An arginine on one of the strands of SpoVG, a putative bacterial septation protein, sits in unusually busy company. In the starting model, an 88-residue helical minibinder gathers around it, approaching with loops and helices alike. SpoVG is our target, and we follow the binder one mutation at a time. Nothing here is measured in a lab: every structure and every outcome is computed.

The target sequence: MEITDVKVFPVEEERLKAYVTIIIDNCFLVREIKVINGNSGYFVAMPSKKRKDGTYRDLAHPINQDTRDRLEKVIMDAYWKRMEEIKKEPAGEVKQEKGENSEPEPELAH

The starting binder: SKQEKIKILKAFIKVFEKFAKGPITSKDEKELKKLYKKLLKVIKKKIGKKDAKELQGIIDDAENGISAETILKRVIRLAMRIIKRLKQ

Co-folded model of the target and the binder:
Amino acid sequence: MEITDVKVFPVEEERLKAYVTIIIDNCFLVREIKVINGNSGYFVAMPSKKRKDGTYRDLAHPINQDTRDRLEKVIMDAYWKRMEEIKKEPAGEVKQEKGENSEPEPELAH
Amino acid sequence: SKQEKIKILKAFIKVFEKFAKGPITSKDEKELKKLYKKLLKVIKKKIGKKDAKELQGIIDDAENGISAETILKRVIRLAMRIIKRLKQ
Repeated sequence: MEITDVKVFPVEEERLKAYVTIIIDNCFLVREIKVINGNSGYFVAMPSKKRKDGTYRDLAHPINQDTRDRLEKVIMDAYWKRMEEIKKEPAGEVKQEKGENSEPEPELAH
Repeated sequence: SKQEKIKILKAFIKVFEKFAKGPITSKDEKELKKLYKKLLKVIKKKIGKKDAKELQGIIDDAENGISAETILKRVIRLAMRIIKRLKQ
């Protein structure tokens, strides 16, 4: 299994730092992955839903720790790279050929 | 001893990995909460306050909409990291 694309959509919130979309093996897309600044540091959360009892369960997730660790590393590396790119954009300058006009959040409809 | 500490942590990980393979039910979450309390006591007493604080923070993220699966896998990662450090 190989992550073949990662797109990071940062948000300006205290805990939720970004939405992330990945493509696996050039053929499988996963949306609504999140970068979270949690109580004990940054981590990656898979798409999840809230159950009747108020708890959350993943809709998709790795089933072994090695896969979880590799996926998290790739996503976090992409997150920090994206944050560095944003810091290098001077305020008020022309933003050519960037998706800066795109929606700040990738999707909330799920 | 370091070997005793590693044996205890591996025992927790073995149980946690069984939960991590399948869907986590509400019954499983109740059992996991009990196991997290036991692990926290072990880490406080035999490992150190810094790791215990980290574990508590991971567990508490459940109150901020973090899924049972994500909590569990972060707990496993912490335990494995402690084992790696003890083997050095």

That arginine is the target's Arg57. The site extends along its strand, across a neighbouring surface around Phe43, and through a loop into the helix carrying Gln65 and Arg68. Each step is compared with the reference, meaning the best design so far.

We begin with E29V, in the binder's second helix, and the model predicts improved binding. Glu29 looks useful, with a hydrogen bond to the target's Thr55 and a salt bridge to Arg57, but it also sits near the target's negatively charged Asp53. Valine only grazes Thr55 and Arg57. Meanwhile, the binder's Ser26 settles against Asp53, and its Glu17 gains a salt bridge to the target's Arg68. Relieving the charge repulsion may be worth more than the lost bonds. This variant becomes the reference.

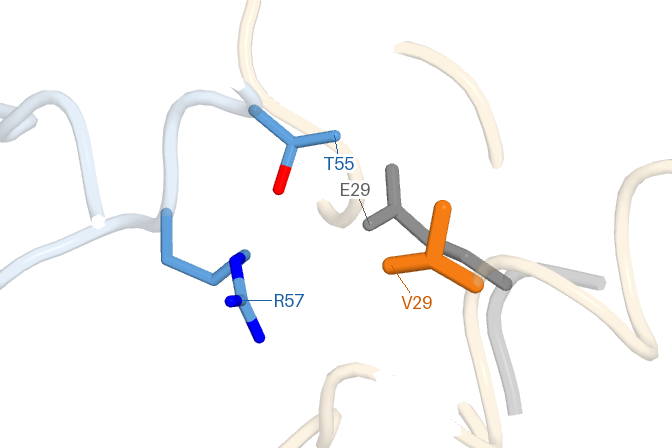
E29V beside the target's Thr55 and Arg57, with the old side chain in gray, the new one in orange and target residues in blue. Dashes in these pictures mark polar contacts in a single prediction; the text follows the consensus of the predictions, so the two can differ.

Next is A68G, at the start of the binder's fourth helix, and the predicted advantage goes to the reference. Alanine and glycine make the same backbone hydrogen bond to the target's Tyr56, although the binder's Lys73 changes partners farther along. Glycine's flexibility may loosen the helix where it meets the target's strand.

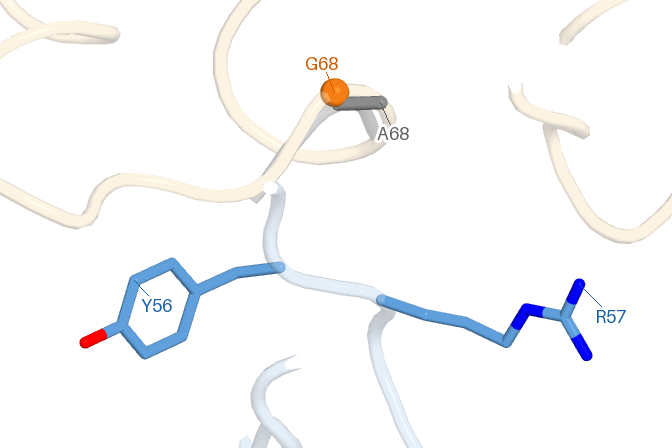
A68G with the target's Tyr56 and Arg57.

Put simply, E69K, one position along, is expected to make the binder stick far less tightly. Glu69 lies against the target's Arg57, Asp58 and His61, and hydrogen-bonds to the backbone of Asp58 despite their like charges. Lysine keeps only the His61 contact, and the binder's Ile24 loses its backbone hydrogen bond to Arg57. The spot seems to suit a carboxylate, perhaps because Arg57 is so close.

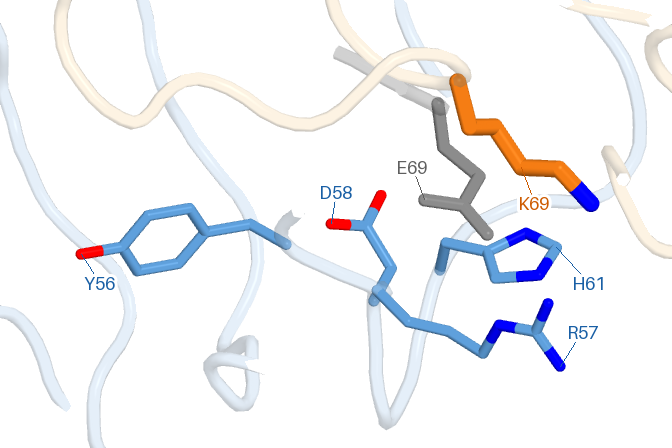
E69K with the target's Tyr56, Arg57, Asp58 and His61.

For G65M, in the loop before the fourth helix, the model predicts impaired binding. Gly65 hardly reaches the target's Tyr56, whereas methionine rests against it, and the binder's Glu17 loses its salt bridge. The added contact does not pay off, possibly because this turn needs a backbone shape that glycine adopts most easily.

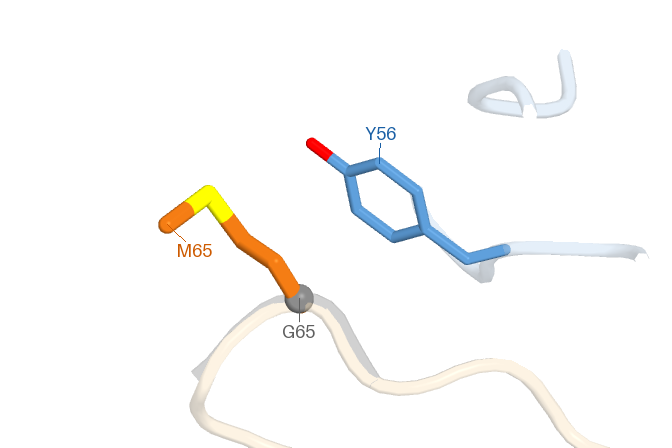
G65M next to the target's Tyr56.

Set R74M against the reference, and the reference is predicted to win by a wide margin. In the fourth helix, Arg74 leans on the target's Phe43 and hydrogen-bonds to the backbone of Ser40. Methionine keeps the ring contact but cannot make that bond, and the binder's Glu69 and Met80 lose contacts too. Arginine's charged tip probably contributes something here that a greasy chain cannot.

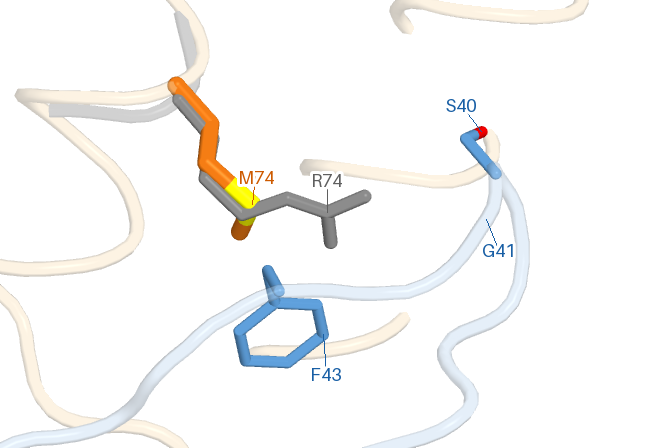
R74M with the target's Ser40, Gly41 and Phe43.

The neighbouring mutation, K73M, should leave the binder sticking about as before, according to the model. Lys73 hydrogen-bonds to the backbone of the target's Val44, touches Arg68 and forms a salt bridge with Glu72. Methionine gives up those bonds to lie along the target's Ile63, Asn64 and Arg68, with a backbone hydrogen bond to Gln65. It looks like an even trade of polar bonds for surface contact, and the reference stays.

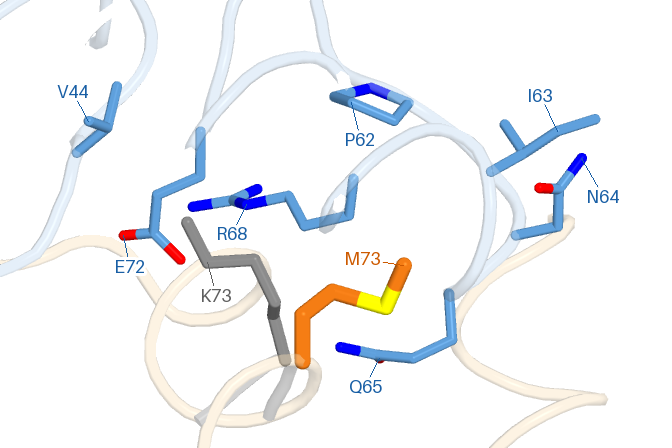
K73M among the target's Val44, Pro62, Ile63, Asn64, Gln65, Arg68 and Glu72.

With E69R, the prediction is weaker binding. Arginine stays against the target's Asp58 and His61 and hydrogen-bonds to the histidine, which may explain why it costs less than lysine. But glutamate's contact with the target's Arg57 and its bond to the Asp58 backbone are gone, and the binder's Ile24 again lets go of Arg57.

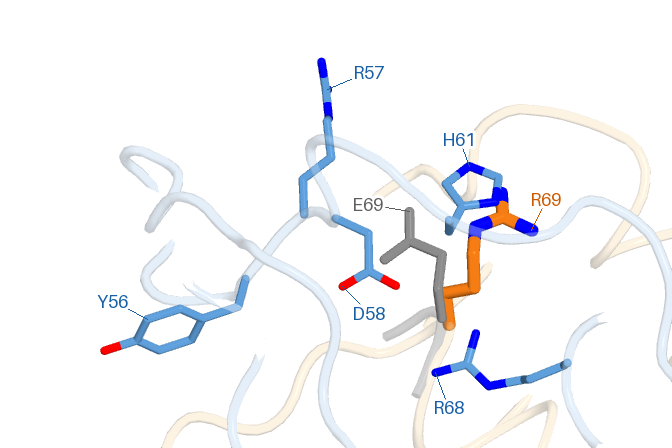
E69R with the target's Tyr56, Arg57, Asp58, His61 and Arg68.

S67Y, in the loop leading into the fourth helix, hands the reference a large predicted advantage. Ser67 tucks against the target's Tyr56 and Arg57 and hydrogen-bonds to Asp58. With tyrosine there, the model cannot place the binder with confidence, so no new contacts can be trusted. The ring is plausibly too big for the niche that serine fills.

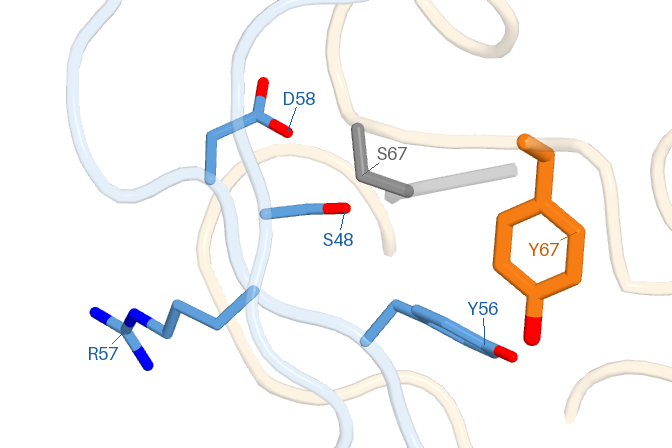
S67Y with the target's Ser48, Tyr56, Arg57 and Asp58.

K21L, in the first helix, is predicted to loosen the binder's grip. Lysine and leucine both merely brush the target's Ile63, so the local contacts do not explain the result. The losses appear elsewhere, including the salt bridges made by the binder's Glu17 and Lys73.

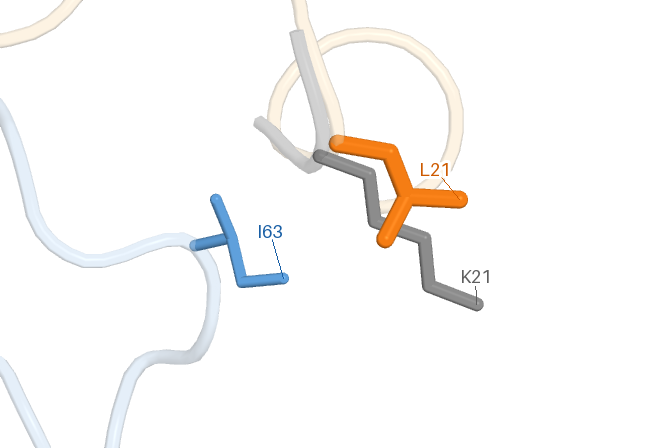
K21L near the target's Ile63.

For I66Q, back in the loop before the fourth helix, computed binding is much weaker. Ile66 nestles against the target's Ile36 and Phe43, a hydrophobic pair. Glutamine keeps only Phe43, and the binder's Arg74 loses its bond to the target's Ser40. A polar amide is probably a poor cover for this oily patch.

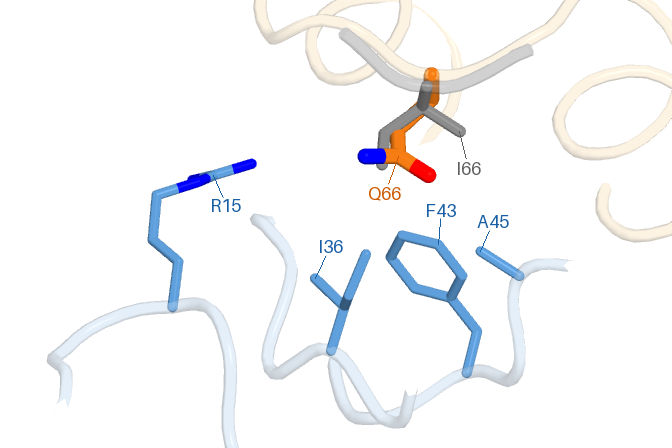
I66Q with the target's Arg15, Ile36, Phe43 and Ala45.

Between A68L and the reference, the prediction favors the reference. Leucine keeps alanine's backbone bond to the target's Tyr56 and adds contact with Thr55 and Arg57, but the binder's Ser26 loses its hold on the target's Asp53. The extra bulk may nudge the neighbouring parts apart. Alanine now looks preferable to both a smaller and a larger residue.

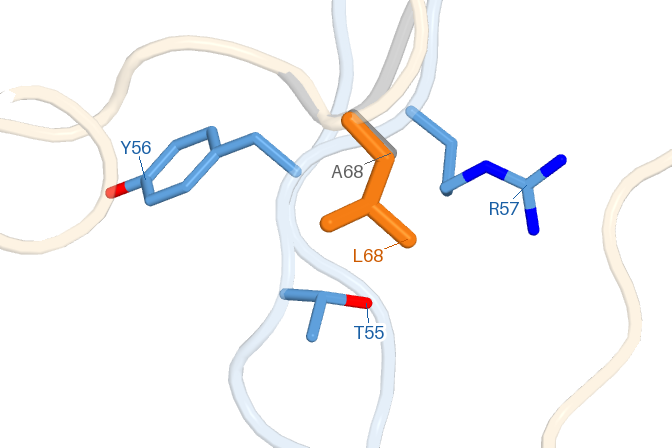
A68L with the target's Thr55, Tyr56 and Arg57.

E69Q is expected to make the binder stick much less tightly. Glutamine has nearly glutamate's shape, yet it only skims the target's Asp58, His61 and Arg68, and the bond from the binder's Ile24 to the target's Arg57 disappears once more. Since a neutral replacement suffers along with the positive ones, the negative charge itself appears to matter.

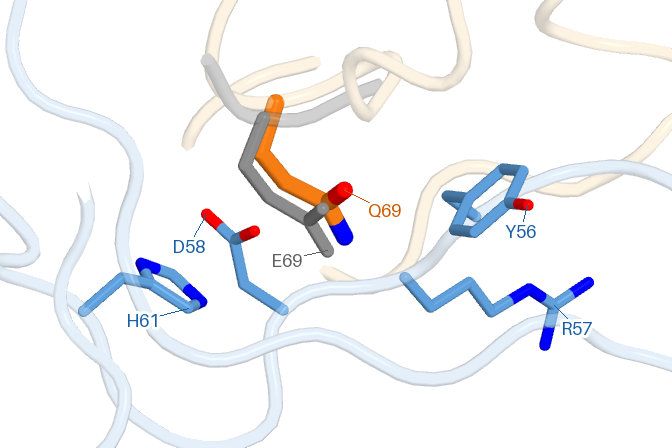
E69Q with the target's Tyr56, Arg57, Asp58 and His61.

For K73F, the model predicts improved binding. In place of lysine's bonds to the target's Val44 and Glu72, phenylalanine spreads across Pro62, Ile63, Asn64, Gln65 and Arg68, with a backbone hydrogen bond to Gln65. A broad, rigid ring may fill this junction of loop and helix better than flexible methionine, which only tied. The binder's Thr70 gains a hydrogen bond to the target's Arg68, while the Glu17 salt bridge and Arg74's bond to the target's Ser40 drop out. This variant is the new reference.

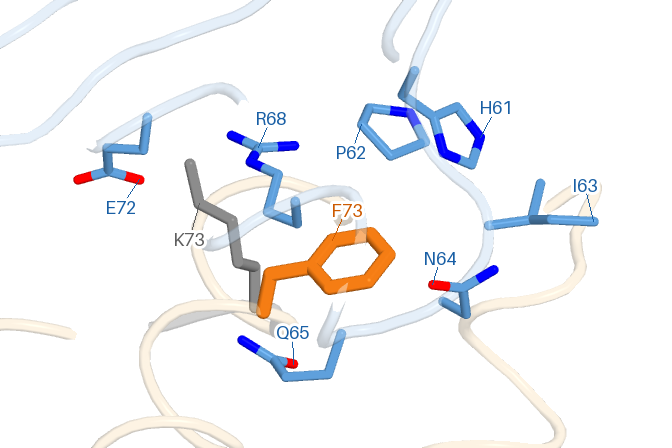
K73F among the target's His61, Pro62, Ile63, Asn64, Gln65, Arg68 and Glu72.

A20I, in the first helix, comes out as a predicted tie. Ala20 sits at the fringe of the target's His61, Pro62 and Ile63. Isoleucine makes firmer contact with Ile63, but the binder's Phe73 loses touch with Pro62, Ile63 and Asn64. The two side chains may be competing for the same surface.

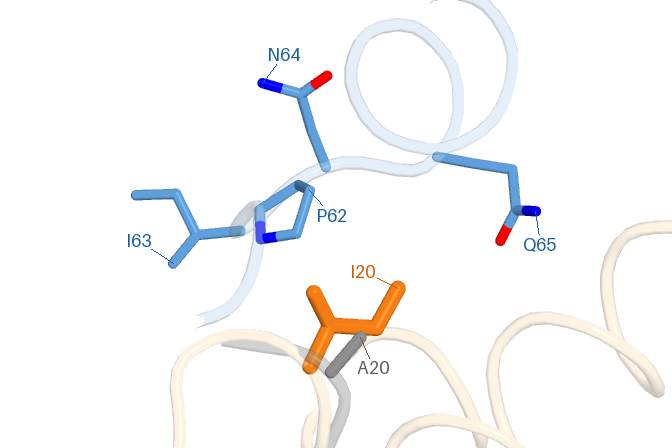
A20I with the target's Pro62, Ile63, Asn64 and Gln65.

A20S is likewise expected to leave the binder sticking much as before. Serine adds a hydrogen bond to the backbone of the target's Ile63, which alanine cannot offer, while the binder's Phe73 slips off the target's Pro62. Position 20 seems tolerant, and the reference keeps its alanine.

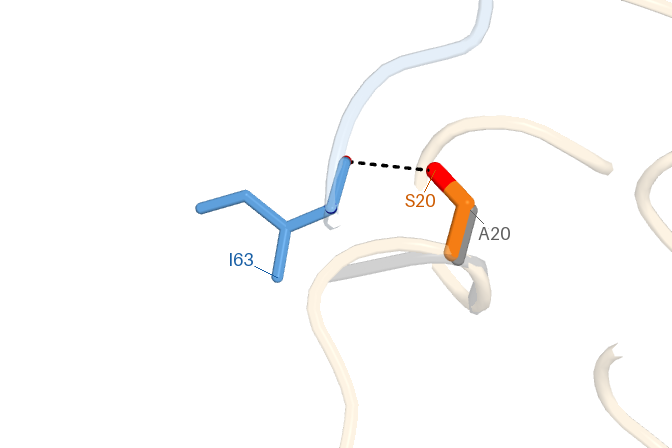
A20S beside the target's Ile63.

With R77Q, farther down the fourth helix, computed binding is essentially unaltered. Arg77 forms salt bridges with the target's Asp69 and Glu72, but also sits near the target's positive Arg68. Glutamine hydrogen-bonds to the same acids without that repulsion, so the effects may cancel. The mutation is not carried forward.

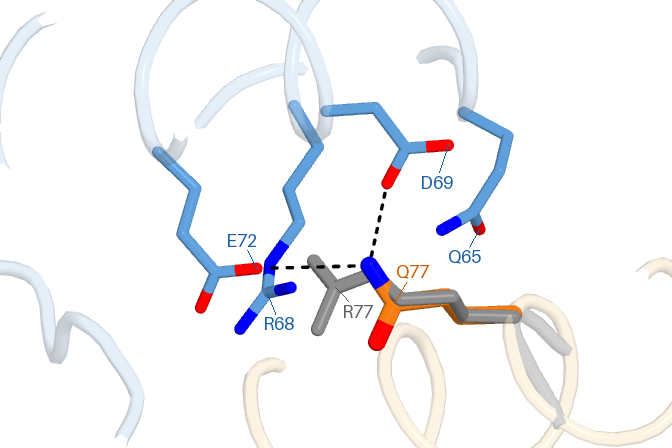
R77Q with the target's Gln65, Arg68, Asp69 and Glu72.

I76S versus the reference is also a predicted draw. In the fourth helix, Ile76 rests on the target's Gln65, which the shorter serine scarcely reaches. That contact apparently contributes little, and the reference stands.

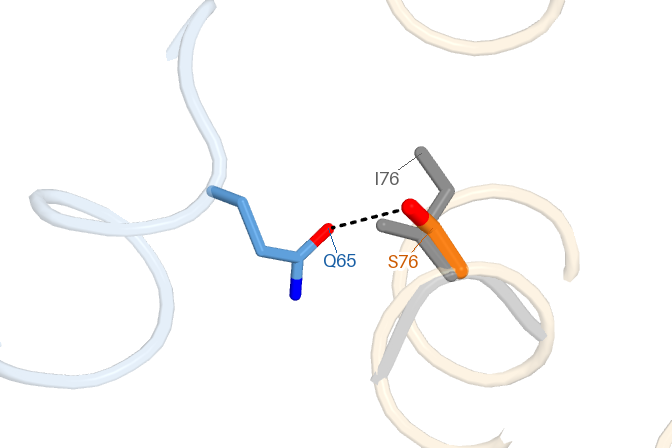
I76S beside the target's Gln65.

The best design overall carries E29V and K73F, and is predicted to bind far better than the start, with a confidently modelled interface.

The final binder: SKQEKIKILKAFIKVFEKFAKGPITSKDVKELKKLYKKLLKVIKKKIGKKDAKELQGIIDDAENGISAETILFRVIRLAMRIIKRLKQ

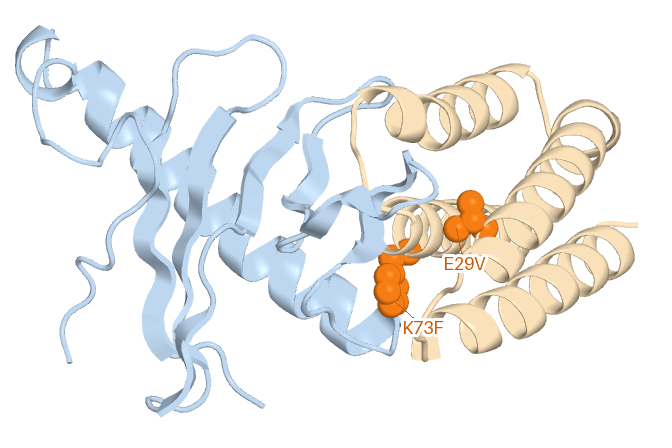
The final complex, with the target in pale blue, the binder in pale orange and the side chains that differ from the start as orange spheres.

So what does SpoVG want from a binder? The predictions favor a close fit around binder positions 66 to 69: hydrophobic isoleucine at 66 against the target's Phe43, small serine at 67 bonding to Asp58, alanine at 68 pairing backbones with Tyr56, and glutamate at 69 beside Arg57. They also favor glycine at 65, arginine at 74 over the target's Phe43, and an aromatic ring at 73 along the stretch from Pro62 to Arg68. At binder position 29, neutral valine beats an acid near the target's Asp53. Positions 20, 76 and 77 tolerate the replacements tried, while lysine is preferred to leucine at 21 for reasons that remain unclear.

The predictions argue against bulk at 65, 67 or 68, glycine at 68, a polar residue at 66, and removing the charge at 69 or 74. On this target, they reward side chains that suit their surroundings more reliably than ones that simply add a contact.